# Shaping a nanobody against a halobacterial quinol monooxygenase

A glutamate sits right beside a phenylalanine on the target, a quinol monooxygenase from Halobacteria, in a helical stretch that mixes acidic and hydrophobic side chains. The binder is a 124-residue nanobody.

Target sequence: MWPELSKIVLHASFPIDPDRRDEALELVDDLVEQSQAEDGMIEYRATTDVQDSNVIRFFEQYEDAEAFESHTETAHFQEFEAALPDLLAGEPEVIRFDIDSATELEL

Starting nanobody: QVQLQESGGGLVQAGGSLRLSCTVSGRTYGNYALGWFRQAAGKGREFVAAMNWEDGSTYHTDSVKGRFTISKDSAKNTMYLQMNSLKPEDTAVYYCAHMFFGFIRRSPEPYGNWGQGTQVTVSS

Here is the predicted structure of the unmutated complex.
């Protein structure tokens, strides 16, 4: 019954200082790589916004709340946490969804 | 960049009180946590207390619970540490620290911005 238990989805956006964009992208690339190797990580992806290349967007999906909590305690997340305030140029948005299930649709 | 300035340290006799201040300036985005750490001579930085800035929730380490109270004045962008019933073992440099996301972390690593510190000396 695992797919029908609580899953955690996060959508986040971080407006980045254009002068620090290359630094931010390098940090995020490492964060994504290490996060994808975590137990309980279903999806961890960062993209830039088509309408504003200085906005980095995260799409994250975890098996459960324990997996999300473990992610926030990793060294790679805490490194991102420490660097982020100096990289931002605007208000971030972070939304957590607690969902009952996730199903890949066949097209 | 986030900037932090502590004040209020000094010399006080055991049993006395001090109030430390930490003023936050510069660009701040999103929610954050502010923490108090202290460093006694020859030791690492020890967590004292912290607060989630947005919702005001707080945590104090056991050794200061009941004696130290963390609070804020949002209009002045200032966090306070009221230290009562001070003991010689409270002698340390006290640092204010800033961390993104508002999580209250007890280790120093996720805190990316720090003040210069203010000395508190408690004599017998």
């Amino acid at each position: 019954m695992w797919p029908e238990l609580s899953k955690i989805v996060l959508h986040a956006s971080f407006p980045i200082d254009p002068d620090r964009r290359d630094e931010a992208l390098e940090l995020v690339d490492d964060l994504v790589e290490q996060s994808q190797a975590e137990d309980g990580m279903i999806e961890y992806r960062a993209t830039t916004d088509v309408q504003d290349s200085n906005v980095i967007r995260f799409f994250e999906q975890y098996e459960d709340a324990e997996a999300f909590e473990s992610h926030t305690e990793t060294a790679h997340f805490q490194e991102f946490e420490a660097a982020l305030p100096d990289l931002l140029a605007g208000e971030p948005e972070v939304i957590r969804f607690d969902i009952d299930s996730a199903t890949e649709l066949e097209l | 960049q986030v900037q932090l300035q502590e004040s209020g340290g000094g010399l006080v006799q055991a049993g006395g009180s001090l109030r430390l201040s930490c003023t936050v300036s510069g660009r701040t985005y999103g929610n954050y946590a502010l923490g108090w750490f202290r460093q006694a001579a020859g030791k690492g930085r020890e967590f004292v207390a912290a607060m989630n800035w947005e919702d005001g929730s707080t945590y104090h380490t056991d050794s200061v619970k009941g004696r130290f109270t963390i609070s804020k004045d949002s209009a002045k962008n200032t966090m306070y540490l009221q230290m009562n019933s001070l003991k010689p073992e409270d002698t340390a440099v006290y640092y204010c620290a800033h961390m993104f996301f508002g999580f209250i972390r007890r280790s120093p690593e996720p805190y990316g911005n720090w003040g210069q510190g203010t000395q508190v000396t408690v004599s017998s």

That glutamate is the target's Glu81. Numbering runs sequentially along each chain and follows no antibody scheme. All structures and binding effects here are computed, and none is measured.

Each mutant is built on the parent sequence, the best design up to that point, and compared with it. Every change is in the binder. The starting nanobody has no reliably predicted position on the target.

## The CDR1 and CDR3 loops

Provided arginine 27 to lysine is present in CDR1, the binder's predicted hold on the target stays about the same. The change preserves a positive charge on a long side chain. Neither version docks reliably, and the parent sequence keeps Arg27.

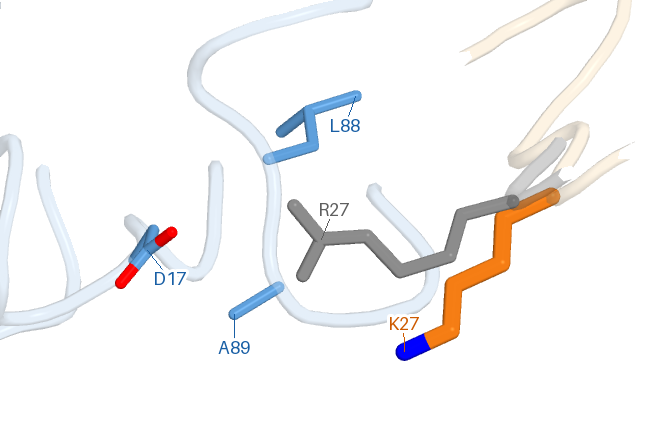
Arginine 27 to lysine, with the old side chain in gray, the new one in orange and the target's Asp17, Leu88 and Ala89 in blue. Throughout, dashed lines are the polar contacts of just the one model drawn; the discussion ignores those that don't recur across predictions.

The proline 110 to tryptophan mutant, in CDR3, is predicted to bind worse and is dropped. It trades a small ring that restrains the backbone for a bulky aromatic one. With placement uncertain before and after, no contact can be blamed.

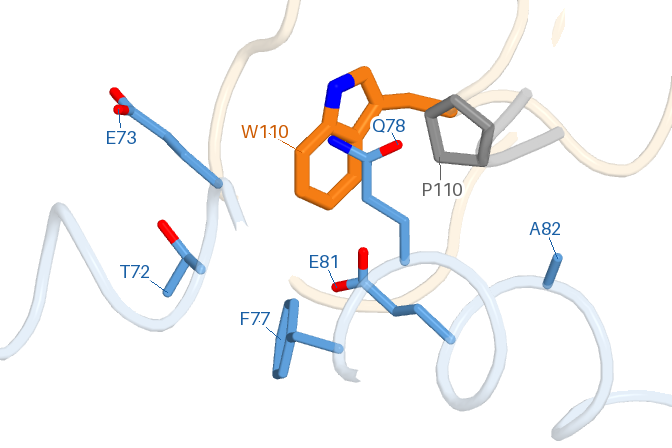
Proline 110 to tryptophan, with target residues including Gln78, Glu81 and Ala82.

Predicted affinity for the glycine 30 to asparagine mutant goes down. Asparagine adds a polar side chain to CDR1 and removes some backbone freedom, but the binder still has no settled position to show which matters. Gly30 stays.

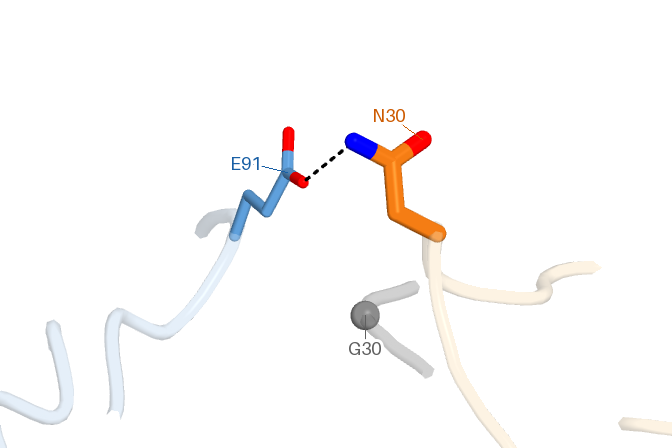
Glycine 30 to asparagine and the target's Glu91, with the old binder laid onto the new pose.

With arginine 105 to tyrosine in CDR3, the binder is expected to underperform the parent sequence. Giving up a positive charge may be costly against so acidic a target, though there are no dependable contacts to confirm it. Arg105 is retained.

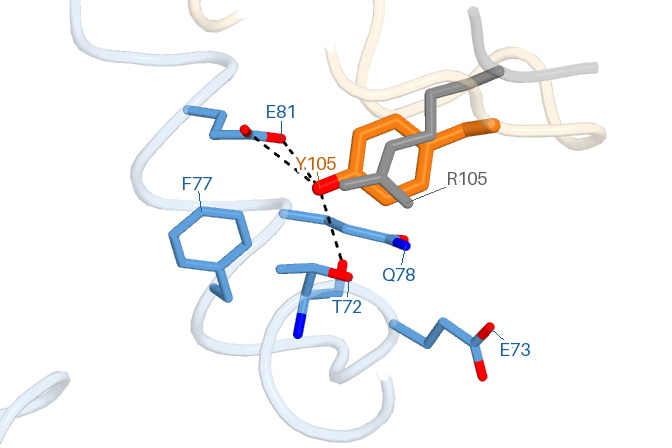
Arginine 105 to tyrosine, with target residues including Thr72, Glu73 and Glu81.

When phenylalanine 103 to isoleucine and glycine 112 to glutamine are both present, the modelled hold loosens. CDR3 loses an aromatic ring and gains a side chain where it had none. Docking remains unresolved, the effects cannot be separated, and neither change is kept.

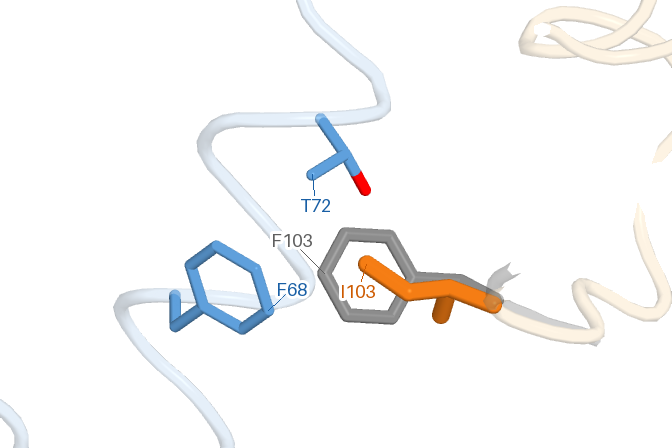
Phenylalanine 103 to isoleucine and the target's Phe68 and Thr72, with the old binder laid onto the new pose.

The asparagine 113 to phenylalanine mutant is computed to bind worse and is set aside. A small polar group in CDR3 becomes a large hydrophobic one, without giving the binder a definite place on the target.

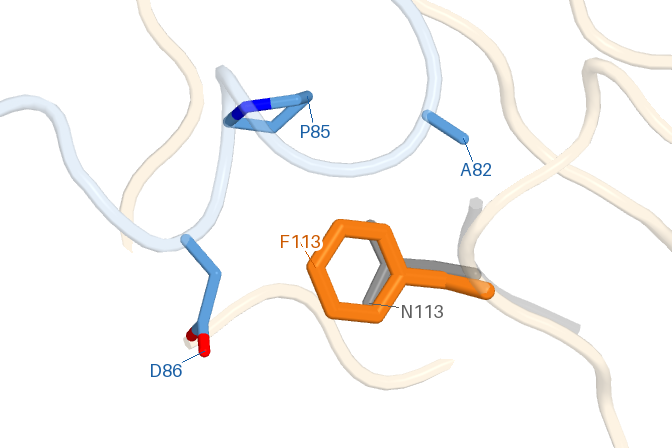
Asparagine 113 to phenylalanine, with the target's Ala82, Pro85 and Asp86.

Predicted affinity for the mutant combining threonine 28 to tyrosine and phenylalanine 101 to tyrosine falls. The first change adds bulk to CDR1, and the second adds a hydroxyl to a CDR3 ring. No trustworthy pose explains the loss, and both are discarded.

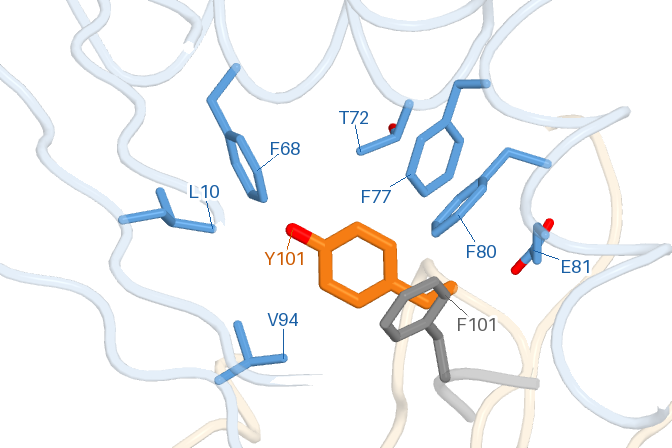
Phenylalanine 101 to tyrosine, with target residues including Phe77, Phe80 and Glu81.

As long as phenylalanine 103 to serine and glycine 112 to methionine are included, the binder is expected to trail the parent sequence. This pair also removes the ring at 103 while filling position 112. Placement is again uncertain, so either could be responsible, and neither goes forward.

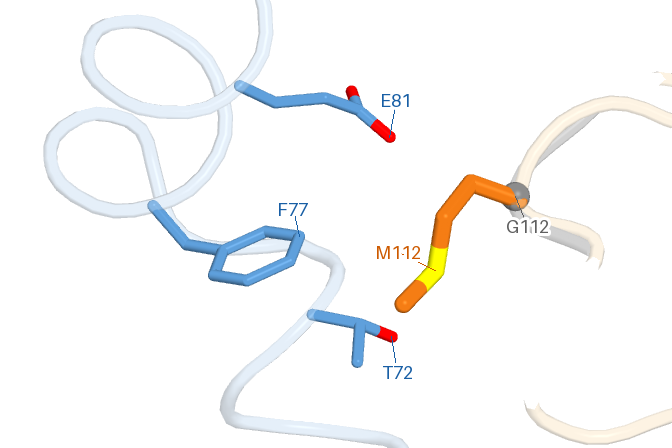
Glycine 112 to methionine and the target's Thr72, Phe77 and Glu81, with the old binder laid onto the new pose.

Provided phenylalanine 101 to alanine is present, the predicted hold weakens. No interface can be read, but this single change suggests that the ring supplies something a methyl group cannot. Phe101 remains.

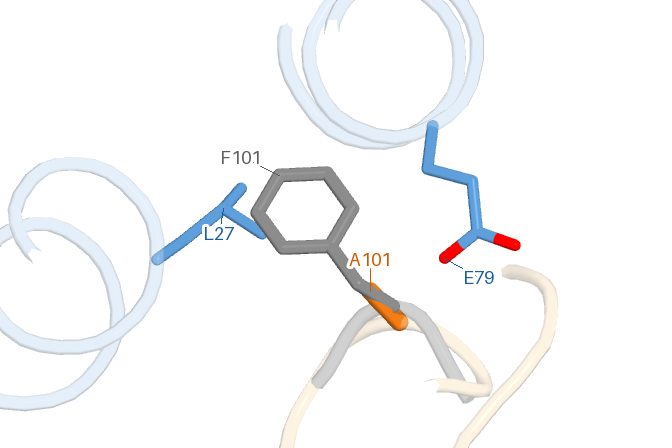
Phenylalanine 101 to alanine and the target's Leu27 and Glu79, with the old binder laid onto the new pose.

## CDR3 and the helix around Glu81

The methionine 99 to alanine mutant is predicted to bind better and becomes the parent sequence. The binder now docks in a well-defined position, where Ala99 only grazes the target's Glu81. So light a contact is unlikely to explain the gain. More plausibly, a small side chain lets the neighboring CDR3 residues settle against the helix.

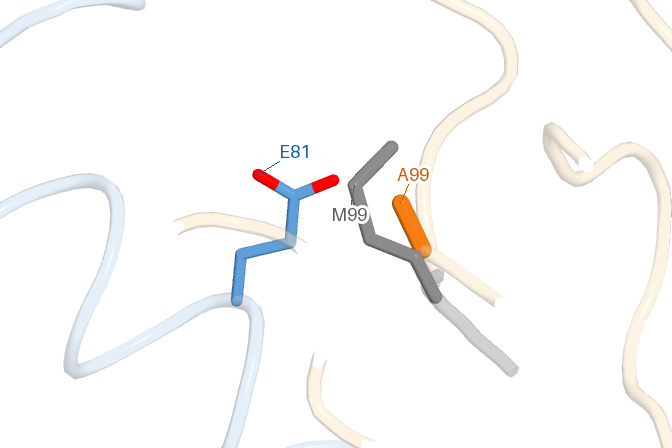
Methionine 99 to alanine, with the target's Glu81.

Predicted affinity for the glutamate 109 to lysine mutant goes up, and the change is carried forward. The glutamate merely brushes the target's Gln78 and Ala82, whereas the lysine lies against its Ala75, Gln78 and Glu79 and forms a salt bridge with Glu79. Reversing the charge probably turns repulsion from this acidic helix into attraction. The binder's Pro110 also comes to rest on the target's Glu81, while its Gly30 loses a backbone hydrogen bond to the target's Glu91.

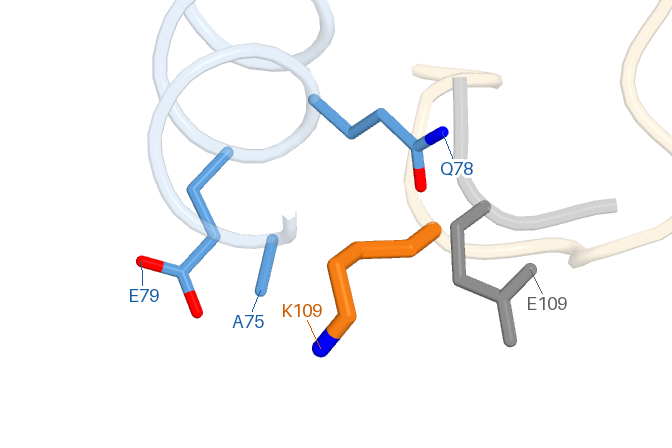
Glutamate 109 to lysine, with the target's Ala75, Gln78 and Glu79.

With alanine 99 to arginine and phenylalanine 100 to methionine together, the binder is expected to fall far behind the parent sequence. The defined pose disappears, and both changes are dropped. In the parent sequence, Phe100 makes a backbone hydrogen bond to the target's Glu81 and nestles against its Leu84, Pro85, Leu88 and Pro92. A flexible methionine may fill that hydrophobic patch poorly, or arginine may restore troublesome bulk at 99.

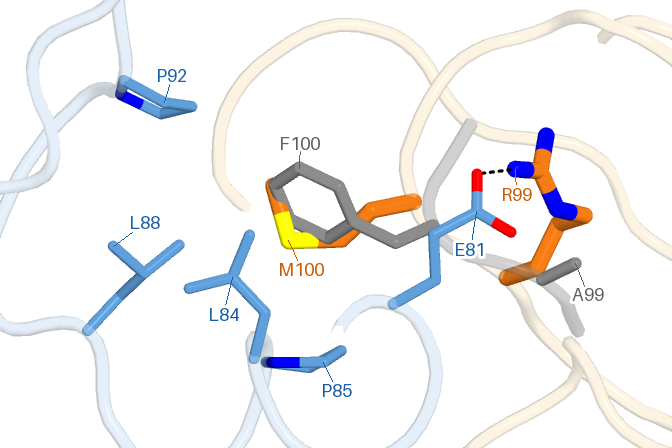
Alanine 99 to arginine and phenylalanine 100 to methionine, with the target's Glu81, Leu84, Pro85, Leu88 and Pro92.

Provided lysine 109 to tyrosine and asparagine 113 to methionine are present, the modelled hold loosens. Tyr109 gives up the lysine's packing and salt bridge, and only skims the target's Gln78 and Ala82. Met113 sits more fully on the target's Pro85 than asparagine does, and the binder's Phe101 and Arg105 gain packing on the target's Phe14 and Thr72, respectively. The loss at 109 may outweigh these additions, though the pair cannot prove it. Neither change is kept.

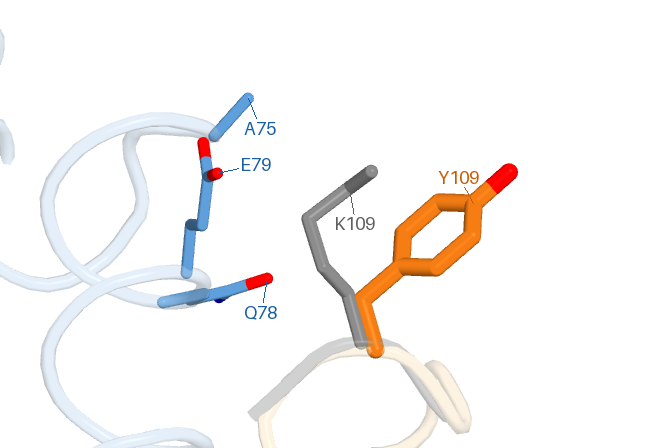
Lysine 109 to tyrosine, with the target's Ala75, Gln78 and Glu79.

## Pro85, Asp86 and the hydrophobic patch

The mutant with threonine 28 to isoleucine and asparagine 113 to lysine is computed to bind better, and both changes join the parent sequence. Position 28 has no lasting target contact in either form. Asn113 only grazes the target's Pro85, while Lys113 packs against it and forms a salt bridge with the target's Asp86. Lysine suits that pairing, with a hydrocarbon stem for the ring and a charged tip for the acid, although its effect is not isolated here. The binder's Gly30 also regains its bond to the target's Glu91, and Phe101 picks up the target's Phe14.

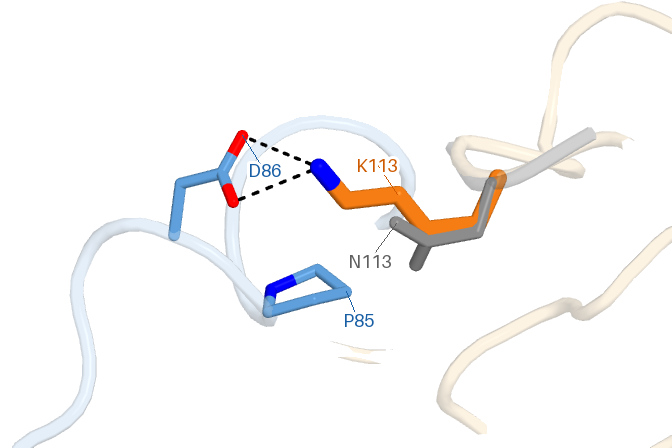
Asparagine 113 to lysine, with the target's Pro85 and Asp86.

Predicted affinity for the mutant carrying phenylalanine 100 to tryptophan and phenylalanine 101 to leucine drops sharply. Reliable docking is lost, and the pair is rejected. In the parent sequence, Phe101 packs against the target's Phe14, Phe77, Glu81 and Leu84 and, like Phe100, hydrogen-bonds to Glu81 through its backbone. Both replacements are hydrophobic, so shape probably matters: tryptophan may be too large, leucine may cover too little, or both.

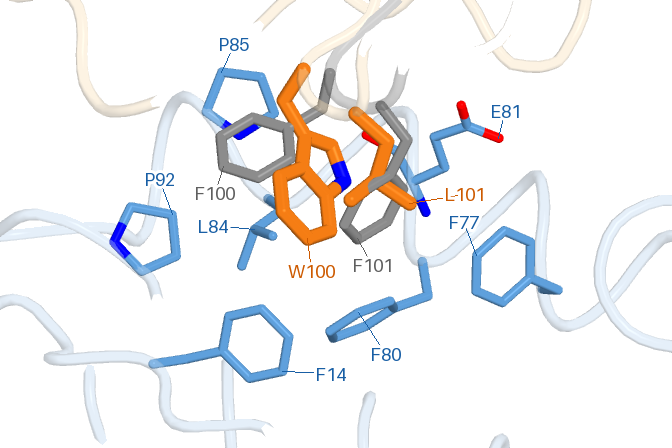
Phenylalanine 100 to tryptophan and phenylalanine 101 to leucine, with target residues including Phe14, Phe77, Glu81 and Leu84.

## The later part of CDR3

As long as arginine 106 to isoleucine and serine 107 to aspartate are included, the binder is predicted to outbind the parent sequence, so both are carried forward. Position 106 makes no persistent target contact before or after, and Asp107 loses the serine's slight touch on the target's Gln78. The binder's Arg105 gains a hydrogen bond to the target's Thr72 but loses a salt bridge to its Glu81. The binder's Gly30 lets go of the target's Glu91, and Phe103 leaves the target's Phe68. These contacts do not explain the gain, which may come from the loop's own shape.

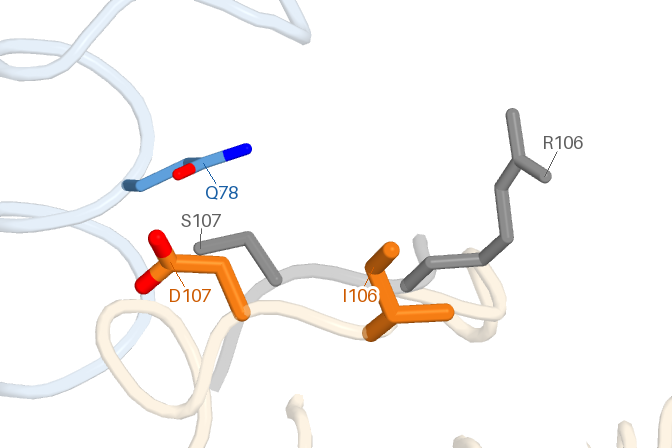
Arginine 106 to isoleucine and serine 107 to aspartate, with the target's Gln78.

When lysine 109 to glycine and lysine 113 to asparagine are both present, the predicted hold loosens greatly. Lys109, which by now packs on the target's Ala75, Gln78 and Glu79 without a salt bridge, gives way to a glycine that hardly reaches the helix. Asn113 only brushes the target's Pro85 and Asp86, losing the packing and the salt bridge. The binder's Phe100 also loses its backbone bond to the target's Glu81. Together the lysines appear to steady the loop, and both stay.

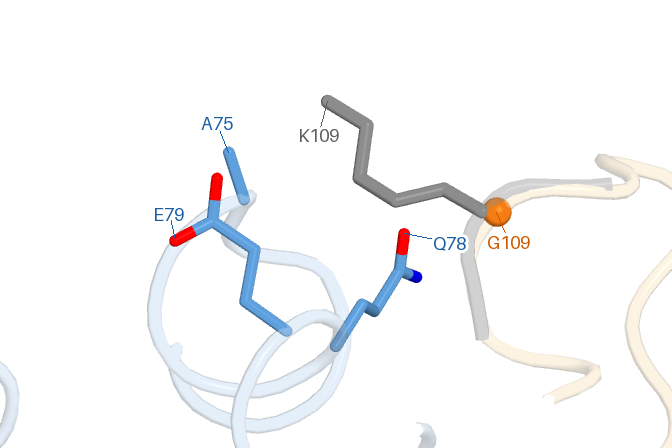
Lysine 109 to glycine, with the target's Ala75, Gln78 and Glu79.

The glycine 112 to alanine mutant is predicted to bind far worse and is dropped. The added methyl presses on the target's Ala82, which glycine only just meets, and the binder's Phe100 loses its backbone bond to the target's Glu81. In CDR1, Tyr29 shifts from the target's Gly90 and Pro92 to its Ala89, and Gly30 bonds to its Glu91 again. The methyl may wedge the loop out of position or disfavor a backbone shape that glycine allows. Either would fit the earlier paired mutants with glutamine or methionine here.

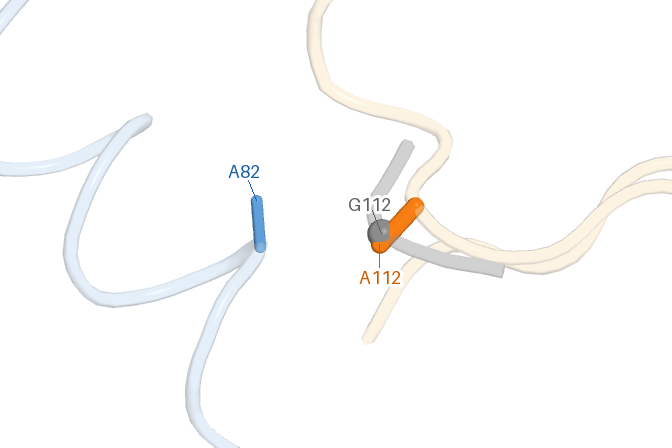
Glycine 112 to alanine, with the target's Ala82.

Predicted affinity for the arginine 105 to lysine mutant goes down, and Arg105 stays. Arginine hydrogen-bonds to both the side chain and the backbone of the target's Thr72. Lysine loses the backbone bond, though it adds packing and a salt bridge with the target's Glu73, and the binder's Phe101 gains contact with the target's Phe80. Since tyrosine also fares worse here, arginine's branched hydrogen-bonding group probably matters beyond its charge.

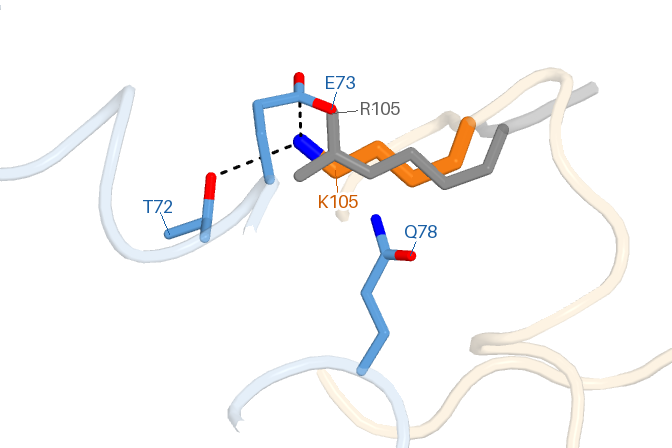
Arginine 105 to lysine, with the target's Thr72, Glu73 and Gln78.

## The whole interface

The best design overall carries Ile28, Ala99, Ile106, Asp107, Lys109 and Lys113. It has a confidently modelled interface and is predicted to bind far better than the starting nanobody.

Final sequence: QVQLQESGGGLVQAGGSLRLSCTVSGRIYGNYALGWFRQAAGKGREFVAAMNWEDGSTYHTDSVKGRFTISKDSAKNTMYLQMNSLKPEDTAVYYCAHAFFGFIRIDPKPYGKWGQGTQVTVSS

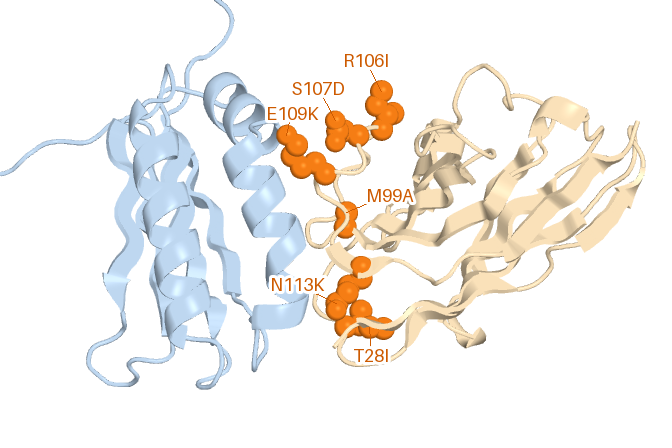
The final complex, with the target in pale blue, the binder in pale orange and the side chains that differ from the start as orange spheres.

The predictions favor an aromatic center. The binder's Phe100 and Phe101 cover the hydrophobic patch that includes the target's Phe14, Phe77, Leu84 and Leu88, while their backbone bonds to its Glu81. The binder's Phe103 extends the packing to the target's Thr72 and Phe77. On the other side, its Tyr29 lies along the target's loop from Leu88 to Pro92 and bonds to the backbone of Gly90.

Around that center, they favor long, positively charged side chains in specific places: Arg105 at the target's Thr72, Lys109 along its Ala75, Gln78 and Glu79, and Lys113 over its Pro85 and Asp86. Positive charge is not needed everywhere, as Ile106 and Asp107 show just outside the contact surface.

They also favor alanine at binder position 99, glycine at 112 and the proline at 110 that rests on the target's Gln78 and Glu81. The changes they warn against are bulk at 99, any side chain at 112, an acid at 109 and replacement of the central phenylalanines, even where a mutant appears to gain contacts.